# Designing a minibinder for a phage tail assembly chaperone-like domain-containing protein

Target: MLIYYAQSTGGFYNSIDHANNLPEDAIKITDEEYRALFAAPFLNKCIESDAKGRPVLSDMSVNELTVRATSEKNWRDALLTATDRLIARDRDEMDDGGGTTLDQTQYTQLQAYRRAMRDWPQDEHFPATEHRPVAPSWLAGHL

Starting binder: QRLFLFVIDEKVTKKKAKEILEELKKKRKPGGIPIDEAIKELEEIIKELSDDEVTKVKIIIPN

Predicted starting complex, target first:
Amino acid sequence: MLIYYAQSTGGFYNSIDHANNLPEDAIKITDEEYRALFAAPFLNKCIESDAKGRPVLSDMSVNELTVRATSEKNWRDALLTATDRLIARDRDEMDDGGGTTLDQTQYTQLQAYRRAMRDWPQDEHFPATEHRPVAPSWLAGHL
Amino acid sequence: QRLFLFVIDEKVTKKKAKEILEELKKKRKPGGIPIDEAIKELEEIIKELSDDEVTKVKIIIPN
């Protein structure tokens, strides 16, 4: 199977699925070249064409970073909103005097995660998605 | 053309994984090998999940 890249579309094609529909400017790239573009952490990188039409990693522009920053703030806000219910339920359960759905360790982890989420825009790697605050492993089951 | 990369690296339920899959399918276009590979990987994960399981999904997609 051969892999191709086309500057005109920014797309990656293979010889099996796209054999009869390659863009006119498609160039062959090696499997190693393809894998290298997607193997490394993408700390605010994009893929663009060099002067020869080959795919290379490049830094995102200030404008592109601004757009991603807005998206990351929206993601952070959605997670804070979604976890507000868990905090409210825990408080109600404590007020009722019975056992809580979250144990003390989980509650502590949730509060630490929410603190990290509030501080996400101040992180030195922001808005790189690879550096998002890490949720407690059990959280996905409660959302 | 500039291709922006996005990393999904989180633990998800089957329901959330299906939502991610539907979003990826909306972005599918000719010459989208990285998104096609992500779709295939996610479909295989979903097929093996039960409704009460959580799994880690780490995929890199063009945005």

Every structure here is computed, and each shift in binding reflects a model's judgement of the interface rather than a measurement.

## p.Ile60Val

The first template, meaning the best design so far, is the starting binder. What happens when its Ile60, a strand residue resting on target Phe38 and Phe42, becomes valine?

Binding is predicted to improve, and this design becomes the template. Valine reaches both rings, so the smaller branched side chain seems sufficient, though the contacts do not explain the gain.

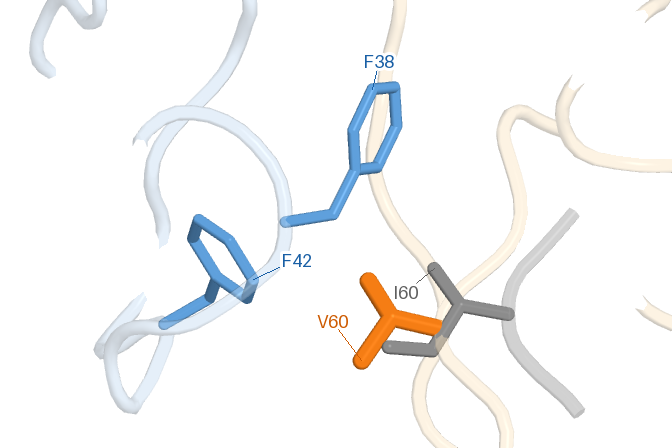
Binder p.Ile60Val beside target Phe38 and Phe42, with the old side chain gray, the new one orange and target residues blue. Only one of the repeated predictions is pictured each time, with dashes for its possible hydrogen bonds; the text goes by what most predictions agree on, which may be fewer bonds.

## p.Gln1Met/p.Pro30Tyr

Binder Gln1 hydrogen-bonds to the backbone of target Ser8 and touches Gly10, while binder Pro30 grazes target Tyr13. How do methionine and tyrosine fare in these loop positions?

The design ranks far lower. Met1 touches target Thr9 without the hydrogen bond, and Tyr30 finds no lasting partner. The lost bond or a loop loosened by removing proline could be responsible.

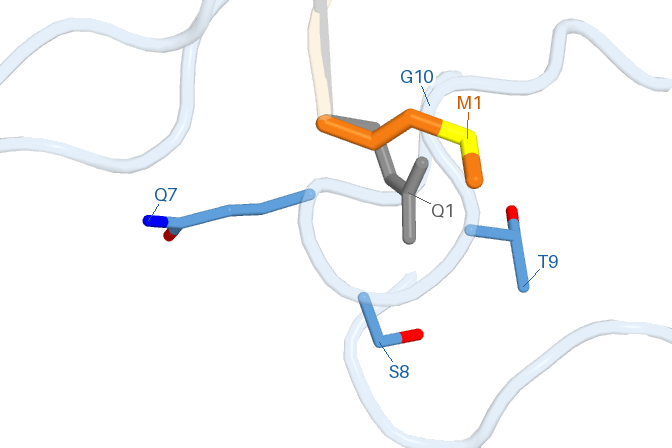
Binder p.Gln1Met near target Ser8, Thr9 and Gly10.

## p.Thr13Ile/p.Pro34Glu

Binder Thr13 brushes target Ala140, and Pro34, in the binder's helix, sits against target Phe12, Tyr34 and Phe38. What do isoleucine and glutamate do here?

They are predicted to impair binding severely, and the binder cannot be placed reliably. A charge among aromatic rings is a plausible cause, but Ile13 may contribute.

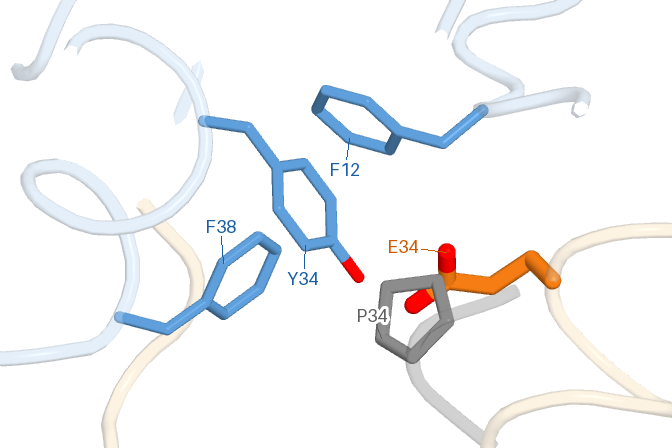
Binder p.Pro34Glu, overlaid on the template's pose, with target Phe12, Tyr34 and Phe38.

## p.Leu5Ala

Binder Leu5 lies against target Phe38, Phe42 and Ile47, and its backbone hydrogen-bonds to target Arg68. What if it becomes alanine?

This single change is predicted to be very harmful, leaving the binding arrangement uncertain. A methyl group probably cannot fill the hydrophobic space that leucine occupies.

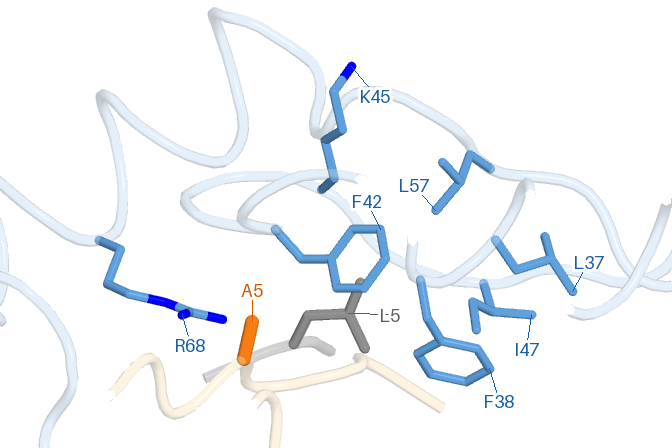
Binder p.Leu5Ala with target Phe38, Phe42, Ile47 and Arg68.

## p.Phe6Met/p.Pro30Glu

In this template, binder Phe6 has no consistent target contact and Pro30 only skims target Tyr13. How does a design with methionine and glutamate compare?

It ranks much lower, with no dependable position on the target. The sparse contacts do not explain this; either original residue might support the binder's own shape.

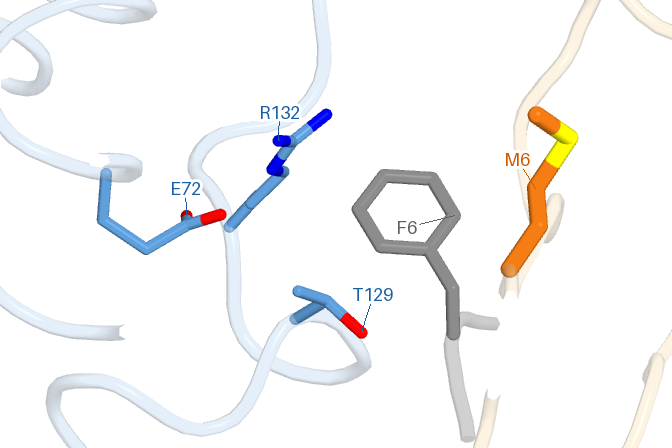
Binder p.Phe6Met, overlaid on the template's pose, near target Glu72, Thr129 and Arg132.

## p.Ile33Trp/p.Glu37Gln

Binder Ile33 nestles against target Phe12, Tyr13, Asn14 and Tyr34, with a backbone hydrogen bond to Phe12. Binder Glu37 touches and hydrogen-bonds to target Tyr34 and forms a salt bridge with Arg35. What follows from tryptophan and glutamine?

Predicted binding falls sharply, and no trustworthy complex emerges. Tryptophan may be too bulky, and neutral glutamine cannot make a salt bridge. Their effects cannot be separated.

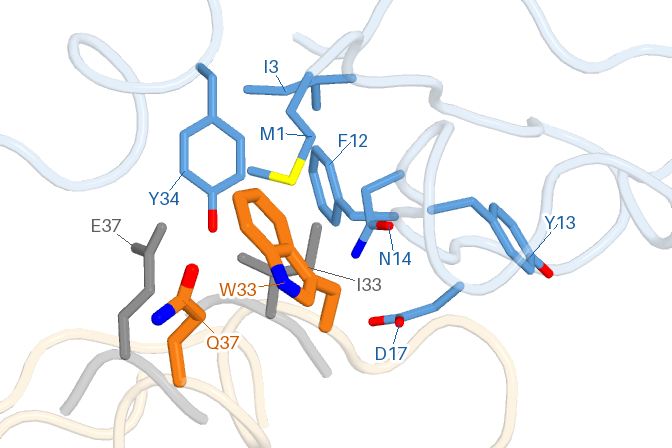
Binder p.Ile33Trp/p.Glu37Gln near target Phe12, Tyr13, Asn14 and Tyr34.

## p.Gly31Val

Gly31, in a binder loop, makes a backbone hydrogen bond with target Phe12. What does valine do in its place?

The change is predicted to impair binding greatly, and the binder's placement becomes unclear. Glycine allows close approaches and backbone angles that branched valine resists, and this bond may depend on them.

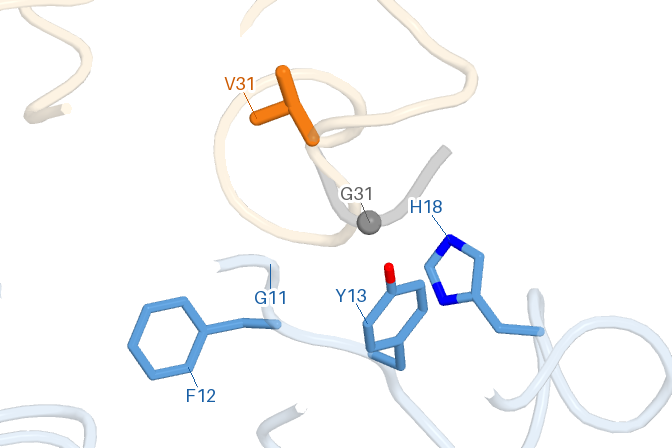
Binder p.Gly31Val beside target Gly11, Phe12 and Tyr13.

## p.Phe4Thr/p.Lys11Tyr

Binder Phe4 contacts target Cys46, Met60 and Glu64, while binder Lys11 just reaches target Ser137. Where do threonine and tyrosine leave the design?

It ranks higher and becomes the template. Thr4 keeps Met60 and Glu64, Tyr11 lies against target Pro136 and Ser137, and binder Leu5 gains a backbone hydrogen bond with target Lys45. A smaller residue may let the backbones approach, or the new ring may add useful surface; neither change is tested alone.

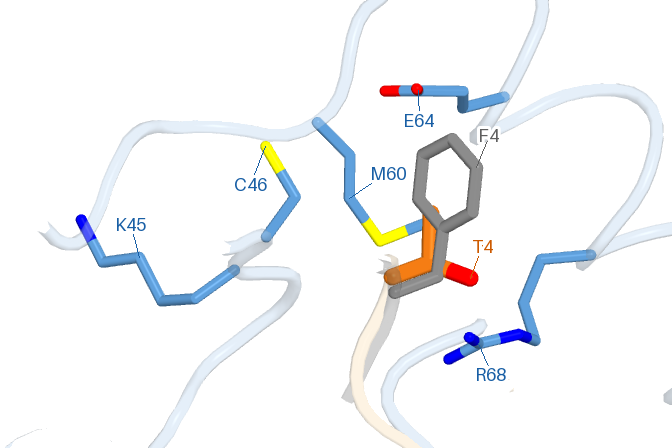
Binder p.Phe4Thr with target Cys46, Met60 and Glu64.

## p.Leu5Ala/p.Val60Ile

Binder Leu5 and Val60 share target Phe38 and Phe42, and Leu5 also touches Ile47. What happens when the first shrinks to alanine and the second returns to isoleucine?

The pair is predicted to be harmful. Ala5 keeps Phe42 and the bond to target Arg68, but loses Phe38, Ile47 and the bond to target Lys45. Ile60 touches only Phe38, so its extra carbon apparently does not replace the missing bulk.

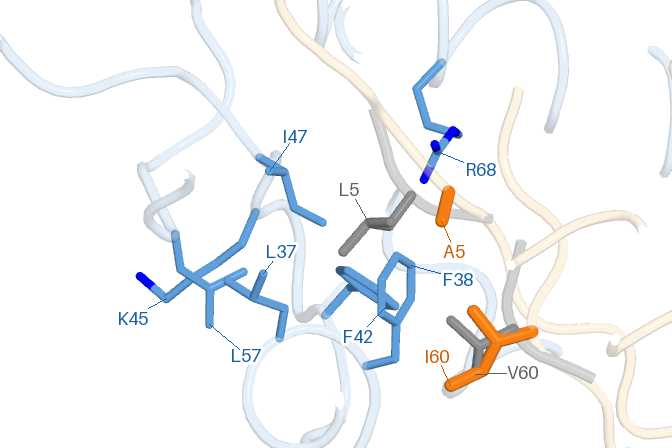
Binder p.Leu5Ala/p.Val60Ile near target Phe38, Phe42 and Ile47.

## p.Arg2His/p.Val54Ala

Binder Arg2 forms salt bridges with target Glu48 and Glu64 and hydrogen-bonds to the backbone of Asp59. Binder Val54 lightly touches target Ser137, Ala140 and Gly141. How do histidine and alanine compare?

This design ranks lower. His2 contacts target Cys46, Glu48 and Glu64 and hydrogen-bonds to the last, but both salt bridges vanish. Shorter, mostly neutral histidine probably suits this acidic patch less well, although Ala54 also loses Gly141.

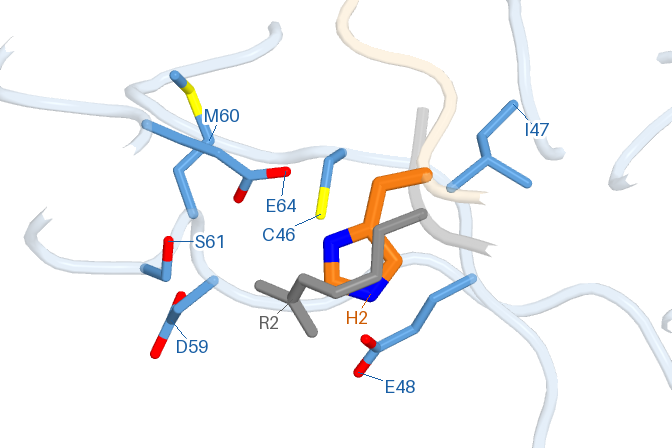
Binder p.Arg2His with target Glu48, Asp59 and Glu64.

## p.Thr13Val/p.Val54Ser

Binder Thr13 rests on target Ala140, which binder Val54 also grazes, along with Ser137 and Gly141. What comes of valine at 13 and serine at 54?

A large loss of binding is predicted, with no reliable docking. Such light contacts hardly explain it. Serine favors strands less than valine does, so the binder's sheet may suffer.

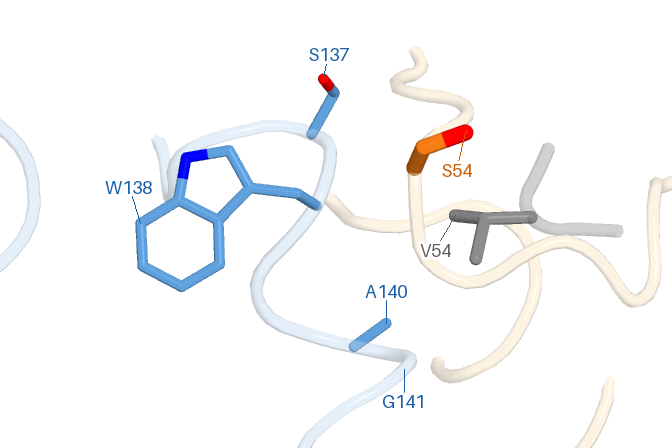
Binder p.Val54Ser, overlaid on the template's pose, near target Ser137, Ala140 and Gly141.

## p.Ile33Leu/p.Ile45Lys

Binder Ile33 now contacts target Ile3, Phe12, Tyr13, Asn14 and Tyr34, while binder Ile45 has no regular target partner. What is the effect of leucine and lysine?

Together they are predicted to be helpful, giving a new template. Leu33 keeps the same neighbors and the backbone bond to Phe12, and Lys45 stays out of the interface. Binder Pro62 gains target Phe38, while binder Leu5 loses its bond to target Lys45. Both new residues favor helices more than isoleucine does, which may steady the binder's helix.

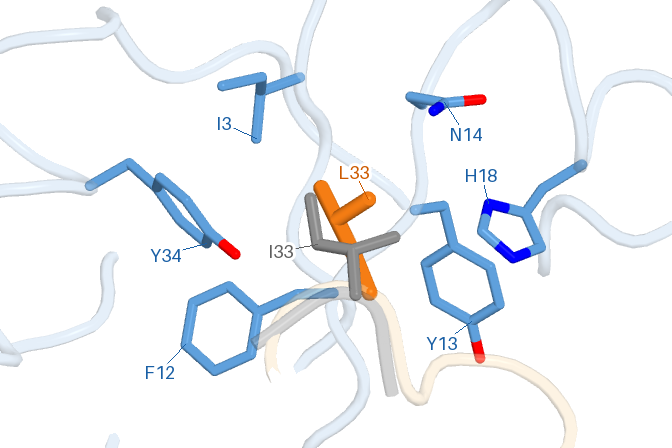
Binder p.Ile33Leu among target Ile3, Phe12, Tyr13, Asn14 and Tyr34.

## p.Leu3Asp/p.Pro34Leu

Binder Leu3 touches target Gly10 and Ile47 and pairs with the latter's backbone. Binder Pro34 faces target Phe12, Tyr34 and Phe38. How do aspartate and leucine fare?

The design ranks far below the template, and its position is unresolved. Aspartate puts a charge beside a hydrophobic side chain, while leucine may fit the rings less neatly than compact proline.

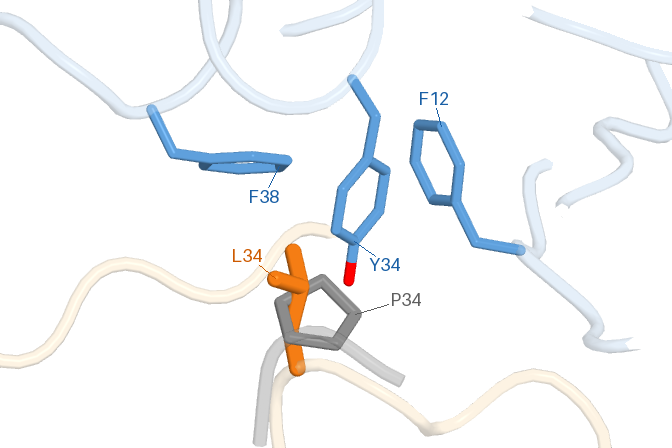
Binder p.Pro34Leu with target Phe12, Tyr34 and Phe38.

## p.Leu3Tyr/p.Tyr11Phe

Binder Leu3 lies against target Gly10 and Ile47, and binder Tyr11 against target Ser137. What if they become tyrosine and phenylalanine?

The changes are predicted to impair binding. Tyr3 keeps Gly10 and the backbone bond but no longer nestles against Ile47, while Phe11 still touches Ser137. A poorer fit at 3 is plausible, though the missing hydroxyl at 11 could matter.

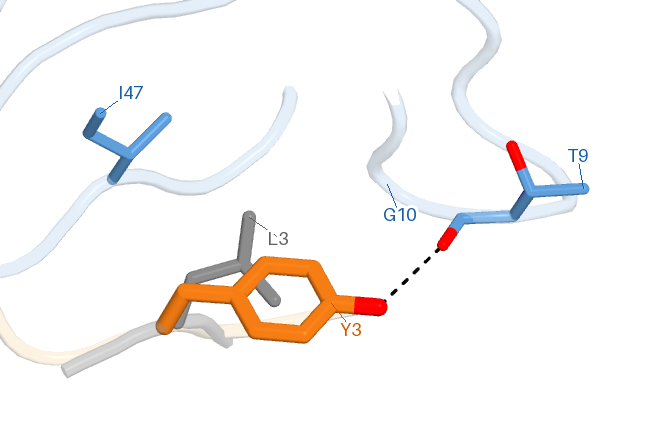
Binder p.Leu3Tyr near target Thr9, Gly10 and Ile47.

## p.Leu33Asp/p.Pro62Phe

Binder Leu33 sits among target Ile3, Phe12, Tyr13, Asn14 and Tyr34, and binder Pro62 touches target Phe38. What do aspartate and phenylalanine bring?

They are predicted to be very harmful, and no convincing complex forms. Burying a charge in this largely hydrophobic site is probably costly, and Phe62 may add crowding.

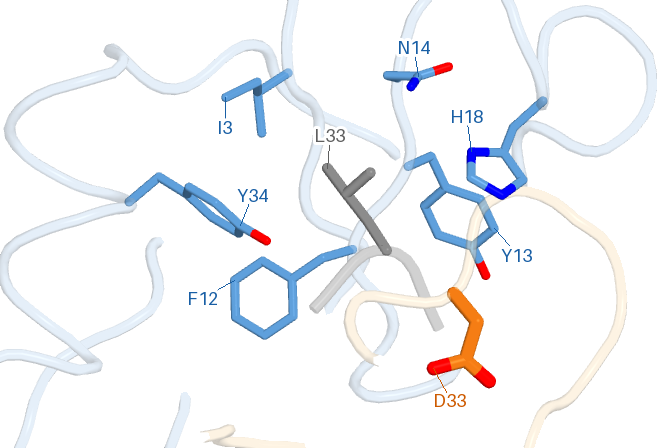
Binder p.Leu33Asp, overlaid on the template's pose, with target Ile3, Phe12, Tyr13 and Tyr34.

## p.Thr13Leu/p.Pro34Leu

Binder Thr13 meets target Ala140, and binder Pro34 meets target Phe12, Tyr34 and Phe38. How does leucine do at both positions?

The design ranks much lower. Leu34 keeps those rings and Leu13 adds target Gly141, yet binder Leu33 loses target Tyr13 and binder Glu37 loses its salt bridge with target Arg35. Replacing proline may shift the helix, though Leu13 cannot be ruled out.

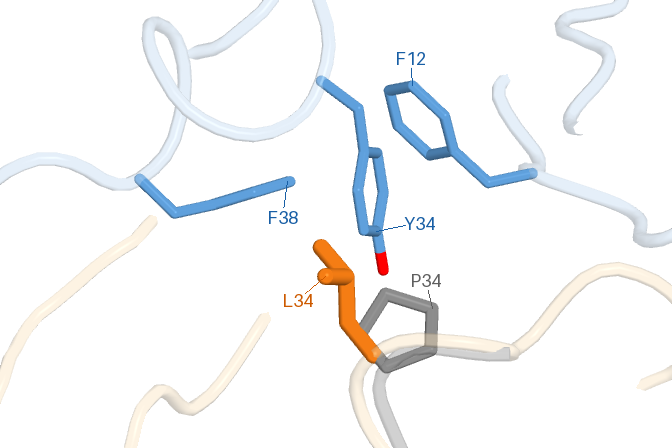
Binder p.Pro34Leu against target Phe12, Tyr34 and Phe38.

## p.Gly31Gln/p.Pro34Leu

Binder Gly31 bonds to the backbone of target Phe12, a residue that binder Pro34 touches along with Tyr34 and Phe38. What happens with glutamine and leucine?

Binding is predicted to weaken. Gln31 loses the bond, Leu34 misses target Tyr34, and binder Leu33 loses target Tyr13 and Asn14. Either change could be easing this segment away from the target.

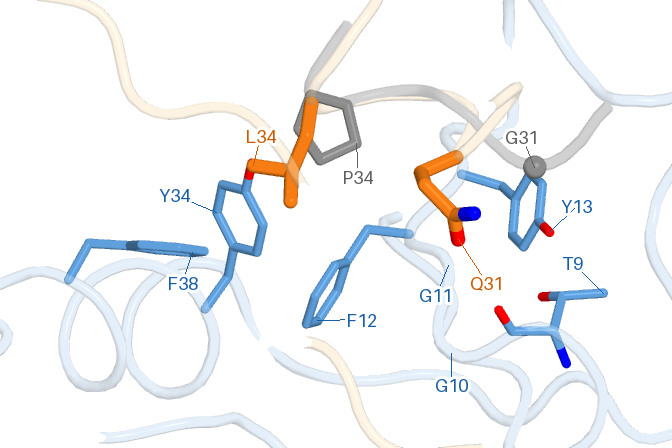
Binder p.Gly31Gln/p.Pro34Leu near target Phe12, Tyr13, Tyr34 and Phe38.

## p.Leu5Ile/p.Pro62Ile

Binder Leu5 contacts target Phe38, Phe42 and Ile47, and binder Pro62 shares Phe38. How does isoleucine compare at each?

The result ranks lower. Ile5 gains target Lys45 and Cys46, including a backbone bond to Lys45, but loses Phe38. Ile62 touches Phe38 and Ile47, while binder Leu3 loses its side-chain contact with Ile47. The shape of the fit may matter more than added contacts.

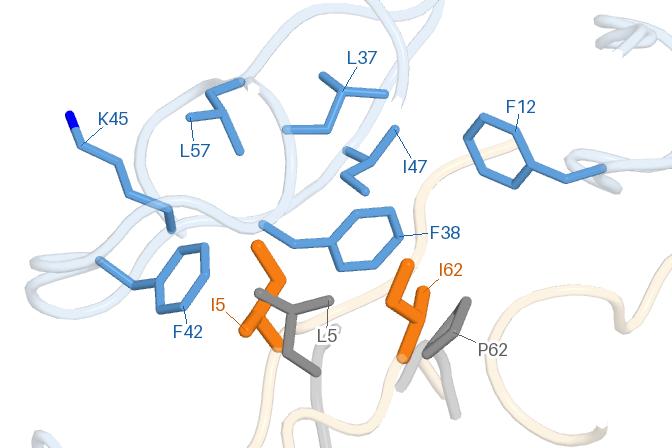
Binder p.Leu5Ile/p.Pro62Ile with target Phe38, Phe42, Lys45 and Ile47.

## p.Leu3Asn/p.Leu5Ala

Binder Leu3 and Leu5 both lean on target Ile47, with Leu3 also reaching Gly10 and Leu5 reaching Phe38 and Phe42. What do asparagine and alanine do?

They are predicted to be harmful. Asn3 hydrogen-bonds to the backbone of Gly10, and both positions keep their backbone bonds, but neither side chain lies against Ile47 and Ala5 misses Phe38. The new polar bond apparently cannot repay the lost hydrophobic contact.

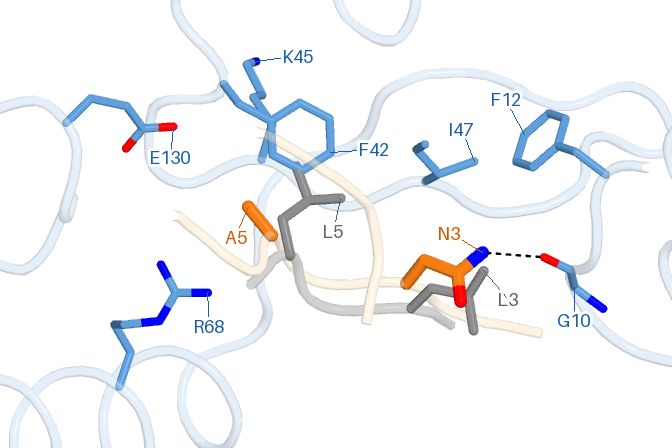
Binder p.Leu3Asn/p.Leu5Ala near target Gly10, Phe42 and Ile47.

## What this target wants from a binder

The best design carries p.Phe4Thr/p.Lys11Tyr/p.Ile33Leu/p.Ile45Lys/p.Ile60Val. It ranks far higher than the starting binder, and its interface is predicted with confidence.

Final binder: QRLTLFVIDEYVTKKKAKEILEELKKKRKPGGLPIDEAIKELEEKIKELSDDEVTKVKIVIPN

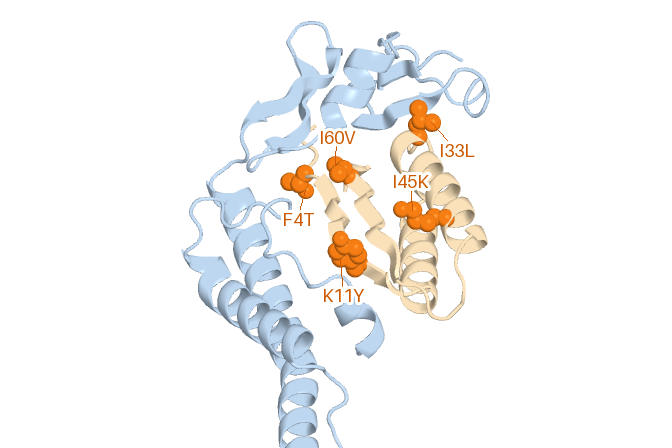
The final complex, with the target pale blue, the binder pale orange and side chains that differ from the start as orange spheres.

The predictions favor well-fitted aliphatic side chains on target Phe38, Phe42 and Ile47: binder Leu5 above all, supported by Leu3, Val60 and Pro62. Around target Phe12 and Tyr34, they favor binder Gly31 for its backbone bond, followed by Leu33 and compact Pro34. Single changes support Leu5, Gly31 and Val60; the other preferences are inferred from paired changes.

At the edges, the favored design matches charges, with binder Arg2 against target Glu48 and Glu64, and binder Glu37 against target Arg35. It also has small Thr4 beside target Glu64, Tyr11 on target Ser137, and Thr13 and Val54 on target Ala140.

The predictions argue against shrinking binder position 5, adding a side chain at 31, placing acidic residues at 3, 33 or 34, and putting a bulky ring at 3 or 33. Every design that replaces a binder proline at 30, 34 or 62, or replaces Thr13, also ranks lower, so these are best kept.